Mutations in a nanobody directed at the glycine cleavage system H protein

The starting design was a nanobody (VHH) of 118 residues, modelled against a surface of the bacterial glycine cleavage system H protein formed by loops, short stretches of strand and neighbouring helices. All structures and binding outcomes described here were computed, and none was measured. Residues are numbered sequentially along each chain, without an antibody numbering scheme.

Target sequence: MKFTDSHEWIEIESNQTGIVGVSIFAQKELGDVVYVELPTIGKQVNEGQEVAVLESTKAAADVYSPVSGTIIAVNEMLNKAPELINQSPEKDGWIFKIGLSNPAELDLLMDSTEYQAMLNGA

Starting nanobody: DVQLVESGGGLVQPGGSLRLSCVASGFTFRHHMMGWVRQAPGKGLEWVSEIRSRGHTFYADSVKGRFAISRDNAKNTLYLQMNRLKPEDTAVYYCARGEFQGLSVLYAGQGTQVTVSS

Predicted starting complex, target first:
């Protein structure tokens, strides 16, 4: 699992497909998620581009893509149960799947140890 | 300890340019979003610009097209190139480190004074 400084995670499934969500830290800071604006399947996105929106009782936050690629799936359960992002942010609360167009971009992301160090101000 | 040290301010005429620097220590600079906030005399803090660890930049509407934020991760240094300066840009400029959805001034240094005046 790799992380961004905007608190997205990506996990590689196979054949250069990645699953993307927000970290445990991000959903704690955001609060109870009440609405998710999912991206359109087939959309091409660049690394760092806004892809989805999370709306909580406290605030709205953009979800940025960790990598460049094409949106190949979205978690439609989030239309009925956006609280999955709070309950299972790094598993069942996944937001979209992306087909990577530039796998080398993964090398610029933080691993779990680096991400935790960043969260602790190290 | 986390420290941010701003420099590069000064007195400049309208239309002039300045380049601010911020040297960071006490944390892994390359992993953090960084940015600039400013405080005009008698006013509150105003967000100016941000740059992510991978180089994506964001600007307040009032400075967009005139200011350019950049970073040198090898030197632990954040920059703000300020062009076509206006009297309303007069402020103390502070370097700030990112937190969730914003910049924190908790570790900001003394700031650097920018004065735009004829």
């Amino acid at each position: 699992m790799k992380f961004t400084d905007s608190h997205e995670w990506i996990e590689i499934e196979s054949n250069q497909t990645g699953i993307v969500g927000v970290s445990i830290f991000a959903q704690k800071e955001l609060g109870d998620v009440v609405y998710v604006e999912l991206p359109t399947i087939g959309k091409q996105v660049n690394e760092g581009q806004e892809v989805a929106v999370l709306e909580s009782t406290k605030a709205a936050a953009d979800v940025y893509s960790p990598v460049s690629g094409t949106i190949i799936a979205v978690n439609e359960m989030l239309n009925k149960a956006p609280e999955l992002i709070n309950q299972s942010p790094e598993k069942d609360g996944w937001i979209f799947k992306i087909g990577l167009s530039n796998p080398a971009e993964l090398d610029l992301l933080m691993d779990s140890t680096e991400y935790q160090a960043m969260l602790n101000g190290a | 300890d986390v420290q941010l040290v701003e420099s590069g301010g000064g007195l400049v005429q309208p239309g002039g340019s300045l380049r601010l620097s911020c040297v960071a220590s006490g944390f892994t600079f390359r992993h953090h979003m960084m940015g600039w906030v400013r405080q005009a005399p008698g006013k509150g803090l105003e967000w100016v610009s941000e740059i992510r660890s991978r180089g994506h930049t964001f600007y307040a509407d009032s400075v967009k097209g005139r200011f350019a934020i950049s970073r040198d991760n090898a030197k632990n240094t954040l920059y703000l190139q300020m062009n076509r300066l206006k009297p309303e840009d007069t402020a103390v400029y502070y370097c700030a480190r990112g937190e969730f959805q914003g910049l924190s001034v908790l570790y900001a240094g003394q700031g650097t004074q920018v004065t735009v005046s004829s």

All three binding loops of the nanobody met the target. In the first, T28 hydrogen-bonded to the backbone of target A122, H31 lay against target M110, E114 and M118, and H32 also touched M118. In the second, R52 rested on target D5 and Y64, S53 hydrogen-bonded to D5, and R54 and H56 converged on target E47. In the third, F100 sat among target H7, F25, A26, E29 and L30, and Q101 bonded to the backbone of target A60. Each variant was made from the best design so far, the incumbent, and compared with it. All mutations were in the nanobody.

With H32->M, predicted binding came out about equal to that of the starting design. Methionine lay against target M118 as histidine had, suggesting that either side chain could supply this contact. The mutation was not carried forward.

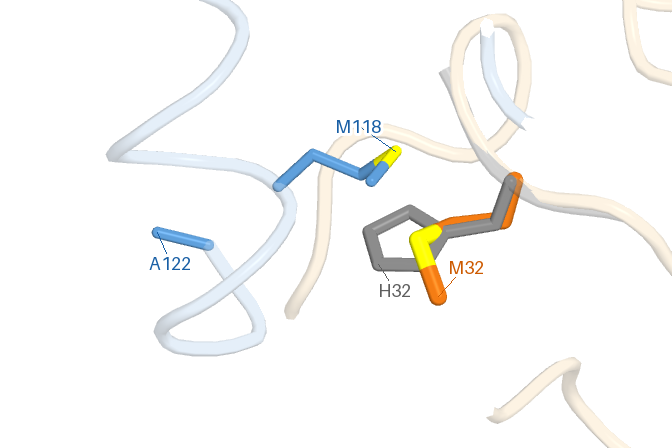
H32->M beside target M118 and A122, with the old side chain in gray, the new one in orange and target residues in blue. Throughout, dashed lines are the polar contacts of just the one model drawn; the text counts only contacts that most of the models share.

R54->Y moved predicted binding downward. Arginine had formed a salt bridge with target E47, bonded to the backbone of target P66 and touched target L108 and L109. The variant could not be placed reliably, but a neutral ring would be unable to replace the charge pair.

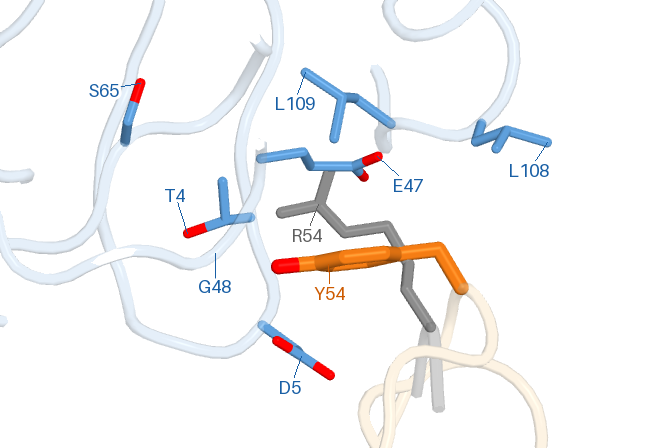
R54->Y with nearby target residues, including E47, L108 and L109.

Put simply, F27->W made the modelled nanobody hold the target less tightly. Phenylalanine had only grazed target G121 and A122, and no dependable pose emerged with tryptophan, so the contacts did not explain the loss.

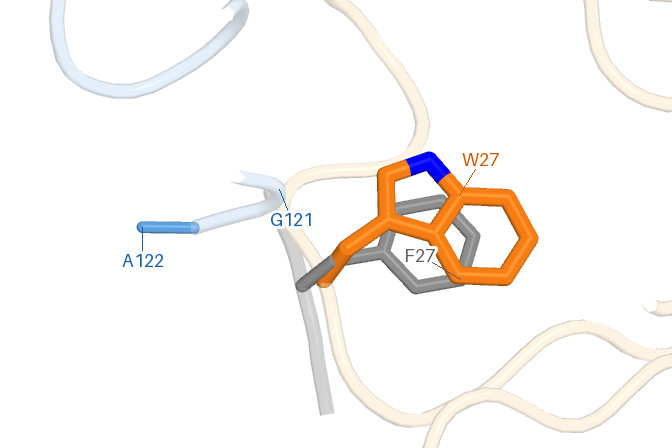
F27->W beside target G121 and A122.

The computed outcome for S53->N, relative to the incumbent, was a large loss. Serine had hydrogen-bonded to target D5 through both its backbone and its hydroxyl. The variant's position was uncertain, but so close an arrangement may leave little room for a longer side chain.

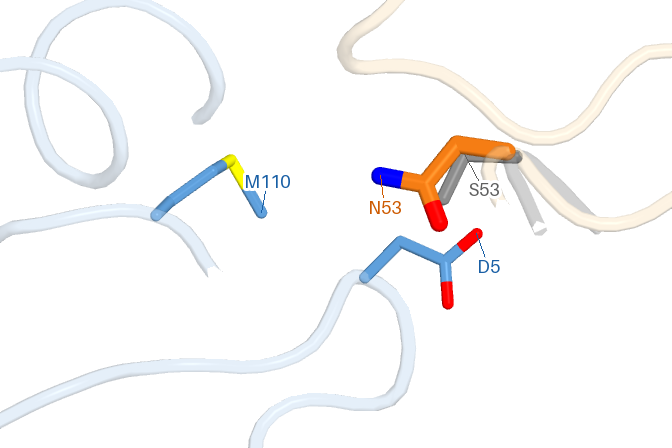
S53->N beside target D5 and M110.

The Q101->F variant was expected to bind less avidly than the incumbent. Glutamine had bonded to the backbone of target A60. The phenylalanine variant had no trustworthy placement, and the loss of a polar side chain was one possible cause.

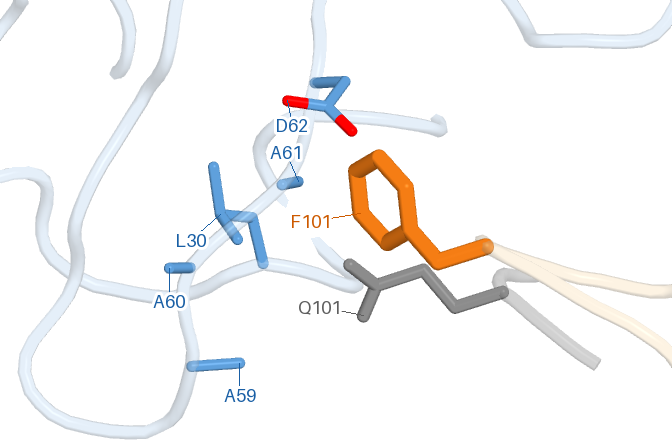
Q101->F with target L30 and the stretch from A59 to D62.

The predicted outcome of E99->Y was a large gain in binding. Glutamate had made no steady contact, whereas tyrosine lay against target F25 and E29 and bonded through its backbone to target H7. Nanobody M33 also gained contact with target D5 and S6, although Q101 lost its bond to target A60. Removing a negative charge near target E29 may have let the loop settle closer. This variant became the incumbent.

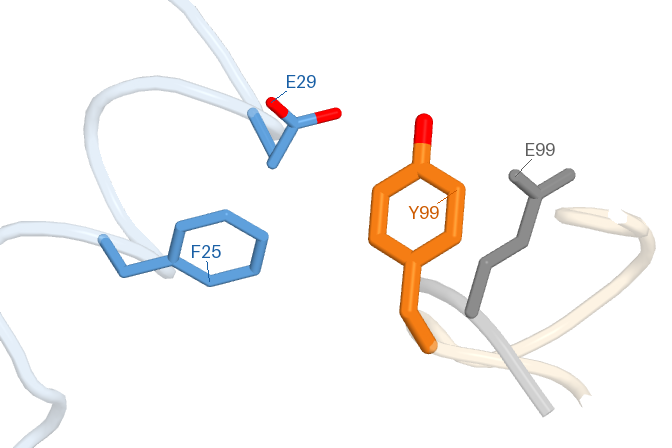
E99->Y beside target F25 and E29.

Y99->K made the nanobody stick more tightly in the prediction, and it was carried forward. Lysine kept the backbone bond to target H7 and the contact with F25, but no longer packed against E29. An aromatic ring therefore seemed dispensable. The methylene groups of lysine could cover F25, while its positive charge might suit the acidic surroundings.

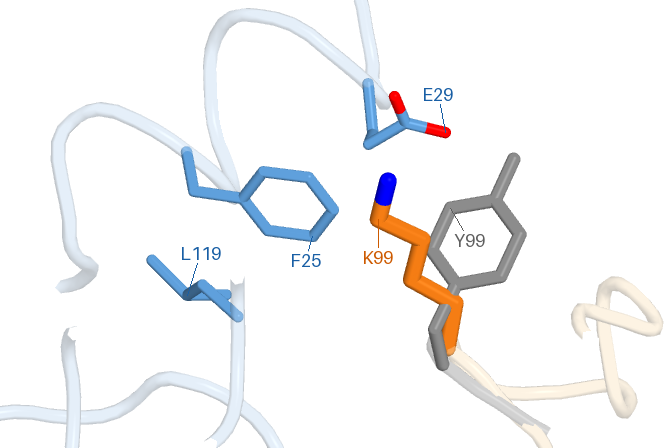
Y99->K with target F25, E29 and L119.

For H31->I/H32->I/R52->M, the direction of predicted binding was sharply downward. In the incumbent, both histidines touched target M118, H32 also reached target G121 and bonded to the backbone of A122, and R52 rested on target D5 and Y64. The nonpolar replacements gave no reliable complex, and their separate effects could not be read from this variant.

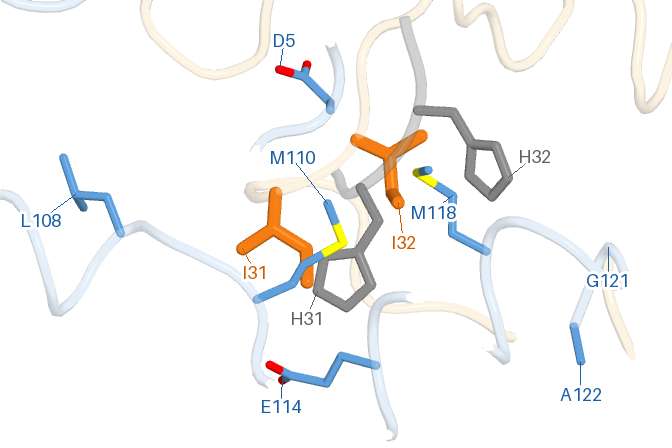
H31->I and H32->I with target residues including M110, E114, M118 and A122.

With H32->R, computed binding came out far weaker than for the incumbent. Histidine had fitted against target M118, G121 and A122 at the end of the target chain. Where arginine would sit remained unresolved, as did the reason for the loss.

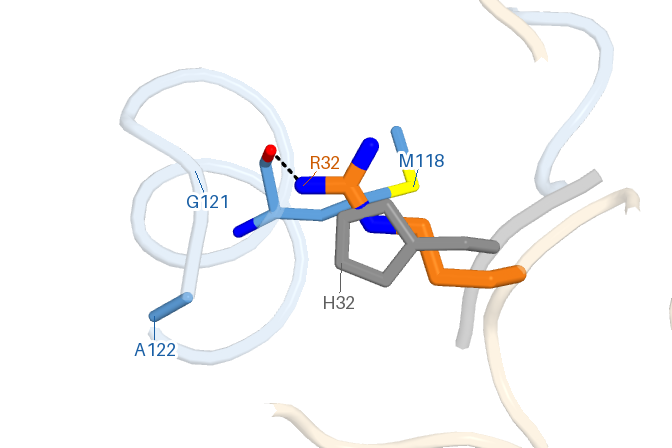
H32->R beside target M118, G121 and A122.

Against the incumbent, H31->Y registered a large predicted loss. Tyrosine retained the contacts with target M110, E114 and M118, but nanobody F27 lost touch with target A122, H32 lost target G121, and nanobody R97 lost its bond to the G121 backbone. The larger ring may have disturbed the fit of the target's C-terminal tail.

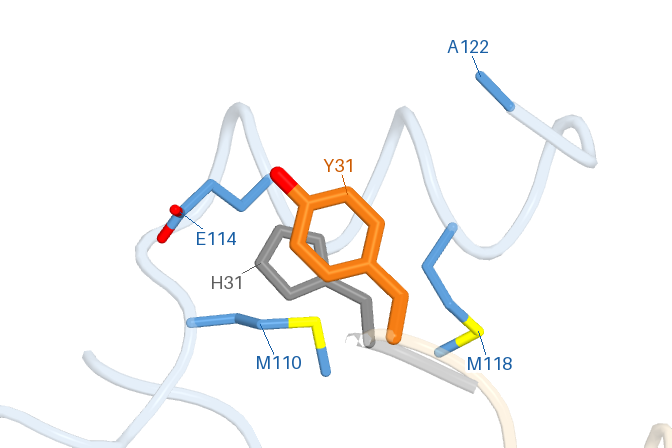
H31->Y with target M110, E114, M118 and A122.

The R54->K/F58->D/F100->L variant was predicted to bind far less avidly than the incumbent. It altered the salt bridge of R54 with target E47, the contact of F58 with target Y64, and the seat of F100 among target H7, A26 and E29. No convincing pose resulted, and the loss could not be divided among the mutations.

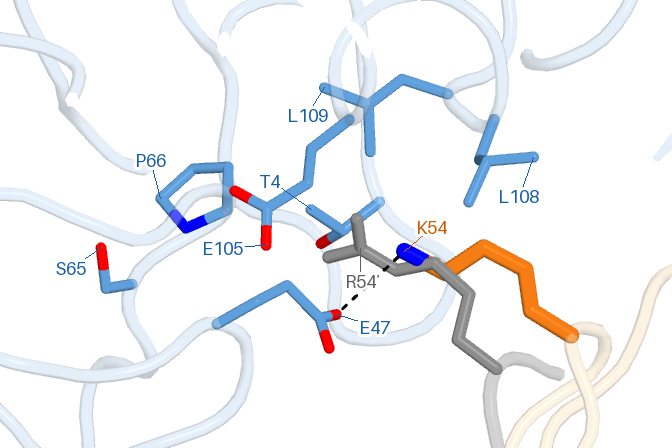
R54->K with target residues including E47, P66, L108 and L109.

The modelled outcome of R52->V was a large loss of binding. Arginine had stretched across target D5 and Y64. The variant's placement was doubtful, but a short, branched valine probably lacked both the reach and the charge to suit an acid beside an aromatic ring.

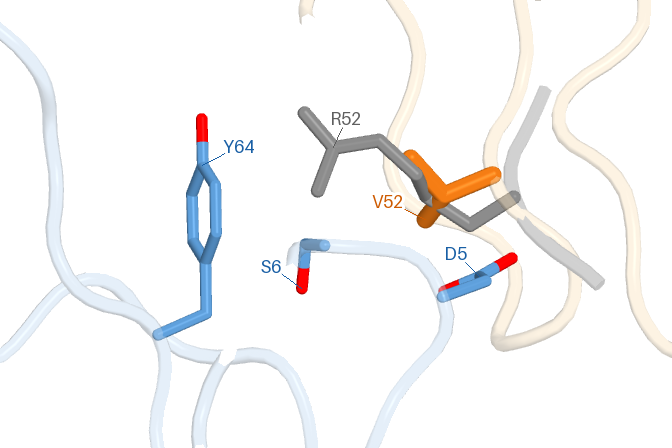
R52->V beside target D5, S6 and Y64.

R54->F left the nanobody with a much looser predicted grip. It gave no dependable pose, and phenylalanine could offer neither the salt bridge to target E47 nor a side-chain bond to the backbone of target P66. As with tyrosine, ring packing appeared to be a poor exchange for these polar interactions.

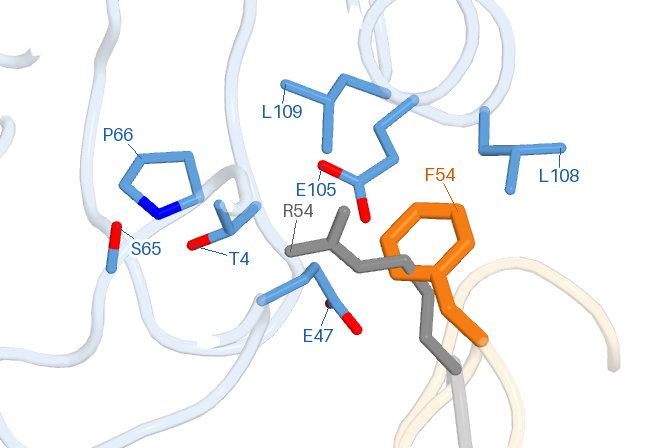
R54->F with target residues including E47, P66 and L109.

H31->Y/S53->K/F100->Y sent computed binding steeply downward. The original residues had engaged target M118, D5 and H7, respectively, among others, and the new contacts could not be established. H31->Y had been costly alone, so this variant said little about the other two mutations.

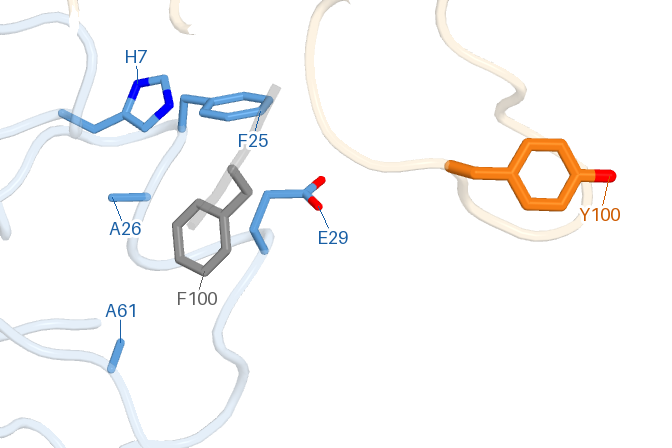
F100->Y, with the variant laid onto the earlier design's pose, beside target H7, F25, A26, E29 and A61.

With R54->K alone, predicted binding came out far weaker than for the incumbent. Lysine touched only target L108, giving up the salt bridge with E47, the bond to P66 and the contact with L109, while nanobody F27 lost target A122. Positive charge alone seemed insufficient. The longer reach and broad guanidinium group of arginine probably allowed it to meet a carboxylate and a backbone carbonyl together.

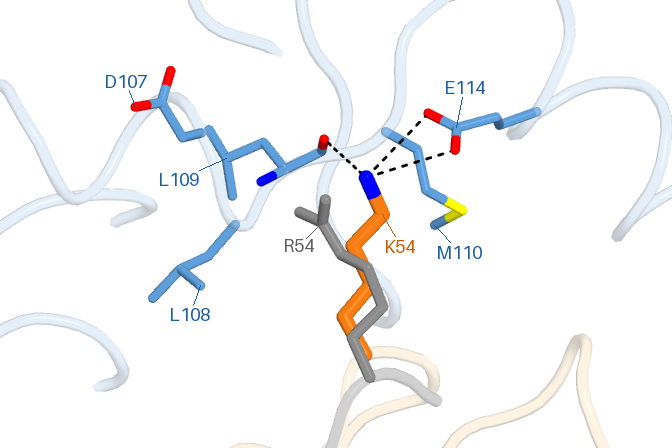
R54->K, with the old binder laid onto the new pose, beside target D107, L108, L109, M110 and E114.

The computed result for K99->E/Q101->P/L106->P was a large loss. In the incumbent, K99 engaged target H7 and F25, Q101 touched target A61 and bonded to the backbone of D62, and L106 had no steady contact. The variant could not be positioned with confidence. Either the restored acid or the backbone constraints of two prolines could have contributed.

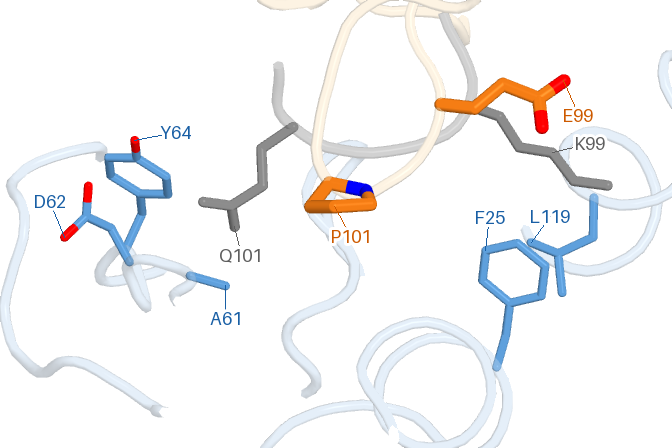
Q101->P and K99->E with target F25, A61, D62, Y64 and L119.

The F27->Q/M33->H/K99->M variant was expected to bind much less avidly than the incumbent. F27 had touched target A122, M33 had packed against target D5 and bonded to it through its backbone, and K99 had met target H7 and F25. With three changes and no reliable structure, the cause remained open.

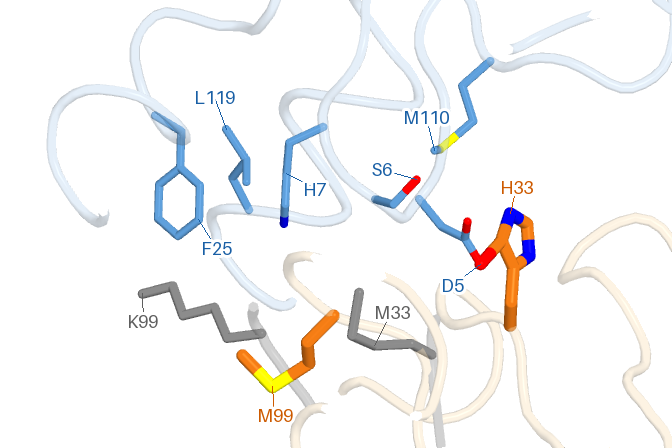
K99->M and M33->H with target residues including D5, S6, H7 and F25.

The predicted outcome of F58->S was a loss of binding. Phenylalanine had lain against target Y64, whereas serine made no lasting contact. Nanobody R52 gained a bond to the backbone of target G48, and F100 gained contact with target L30, but these apparently did not repay the lost aromatic packing.

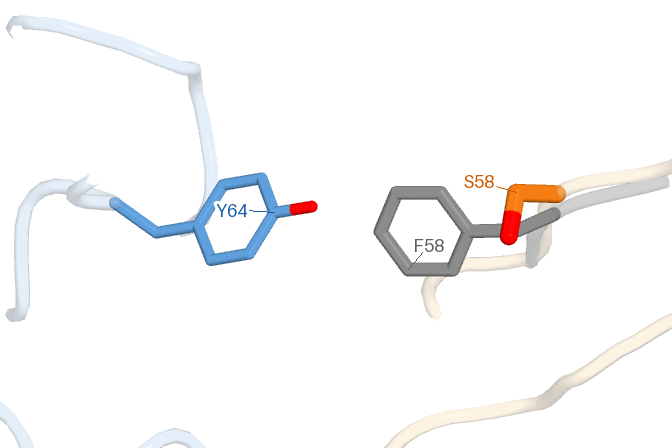
F58->S beside target Y64.

H32->R/K99->M/L106->D made the modelled nanobody hold the target more tightly, and it became the incumbent. M99 kept the backbone bond to target H7 and the contact with F25, R32 touched target M118 but not G121 or A122, and position 106 still had no steady contact. Nanobody F27, H31 and R54 lost contact with target A122, M118 and L109, respectively, so the contacts did not explain the gain. No single mutation could be credited, and the large loss with H32->R alone suggested that its effect depended on the accompanying changes.

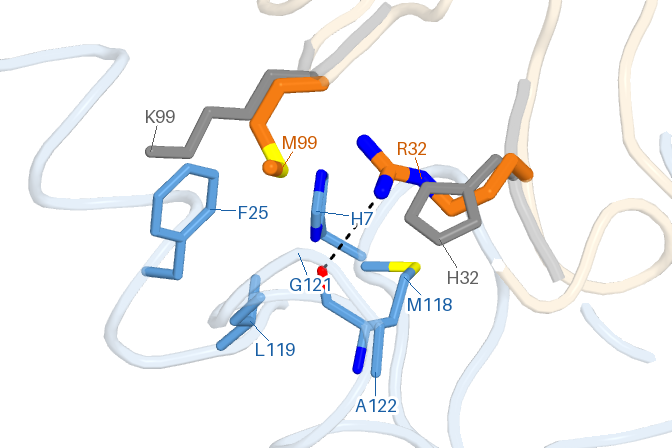
K99->M and H32->R with target H7, F25, M118, L119, G121 and A122.

This variant was the best overall. It differed from the start by H32->R/E99->M/L106->D, its interface was modelled with confidence, and its predicted binding was far stronger than that of the starting design.

Final nanobody: DVQLVESGGGLVQPGGSLRLSCVASGFTFRHRMMGWVRQAPGKGLEWVSEIRSRGHTFYADSVKGRFAISRDNAKNTLYLQMNRLKPEDTAVYYCARGMFQGLSVDYAGQGTQVTVSS

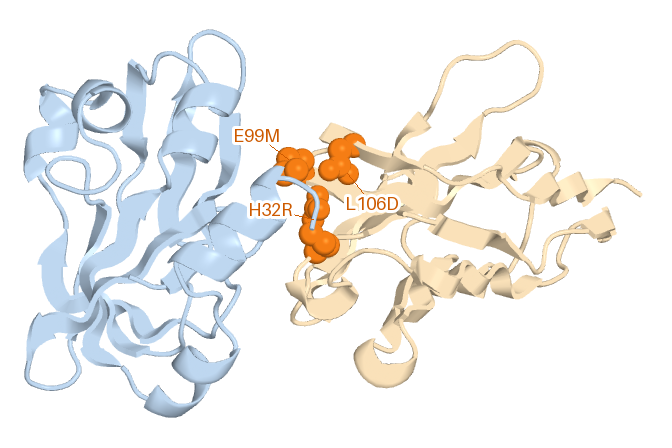
The final complex, with the target in pale blue, the nanobody in pale orange and the side chains that differ from the start as orange spheres.

Taken together, the predictions favored a binder whose second loop met target D5 and E47 with closely fitted polar groups. They preferred arginine at 54 to lysine or either aromatic tried, arginine at 52 to valine, and a small serine at 53 to asparagine, with phenylalanine at 58 covering target Y64. Nanobody H56 on target E47, M33 on target D5 and F100 against the helix bearing target A26 and E29 also carried the interface, although none was varied alone.

In the third loop, the predictions favored a residue at 99 that could pack against target F25 while its backbone bonded to target H7, as tyrosine, lysine and methionine all did, and they preferred glutamine to phenylalanine at 101. In the first loop they favored histidine at 31, while arginine at 32 was favored only together with M99 and D106. The changes they argued against were an acid at 99, larger rings at 27 and 31, and the loss of either second-loop arginine.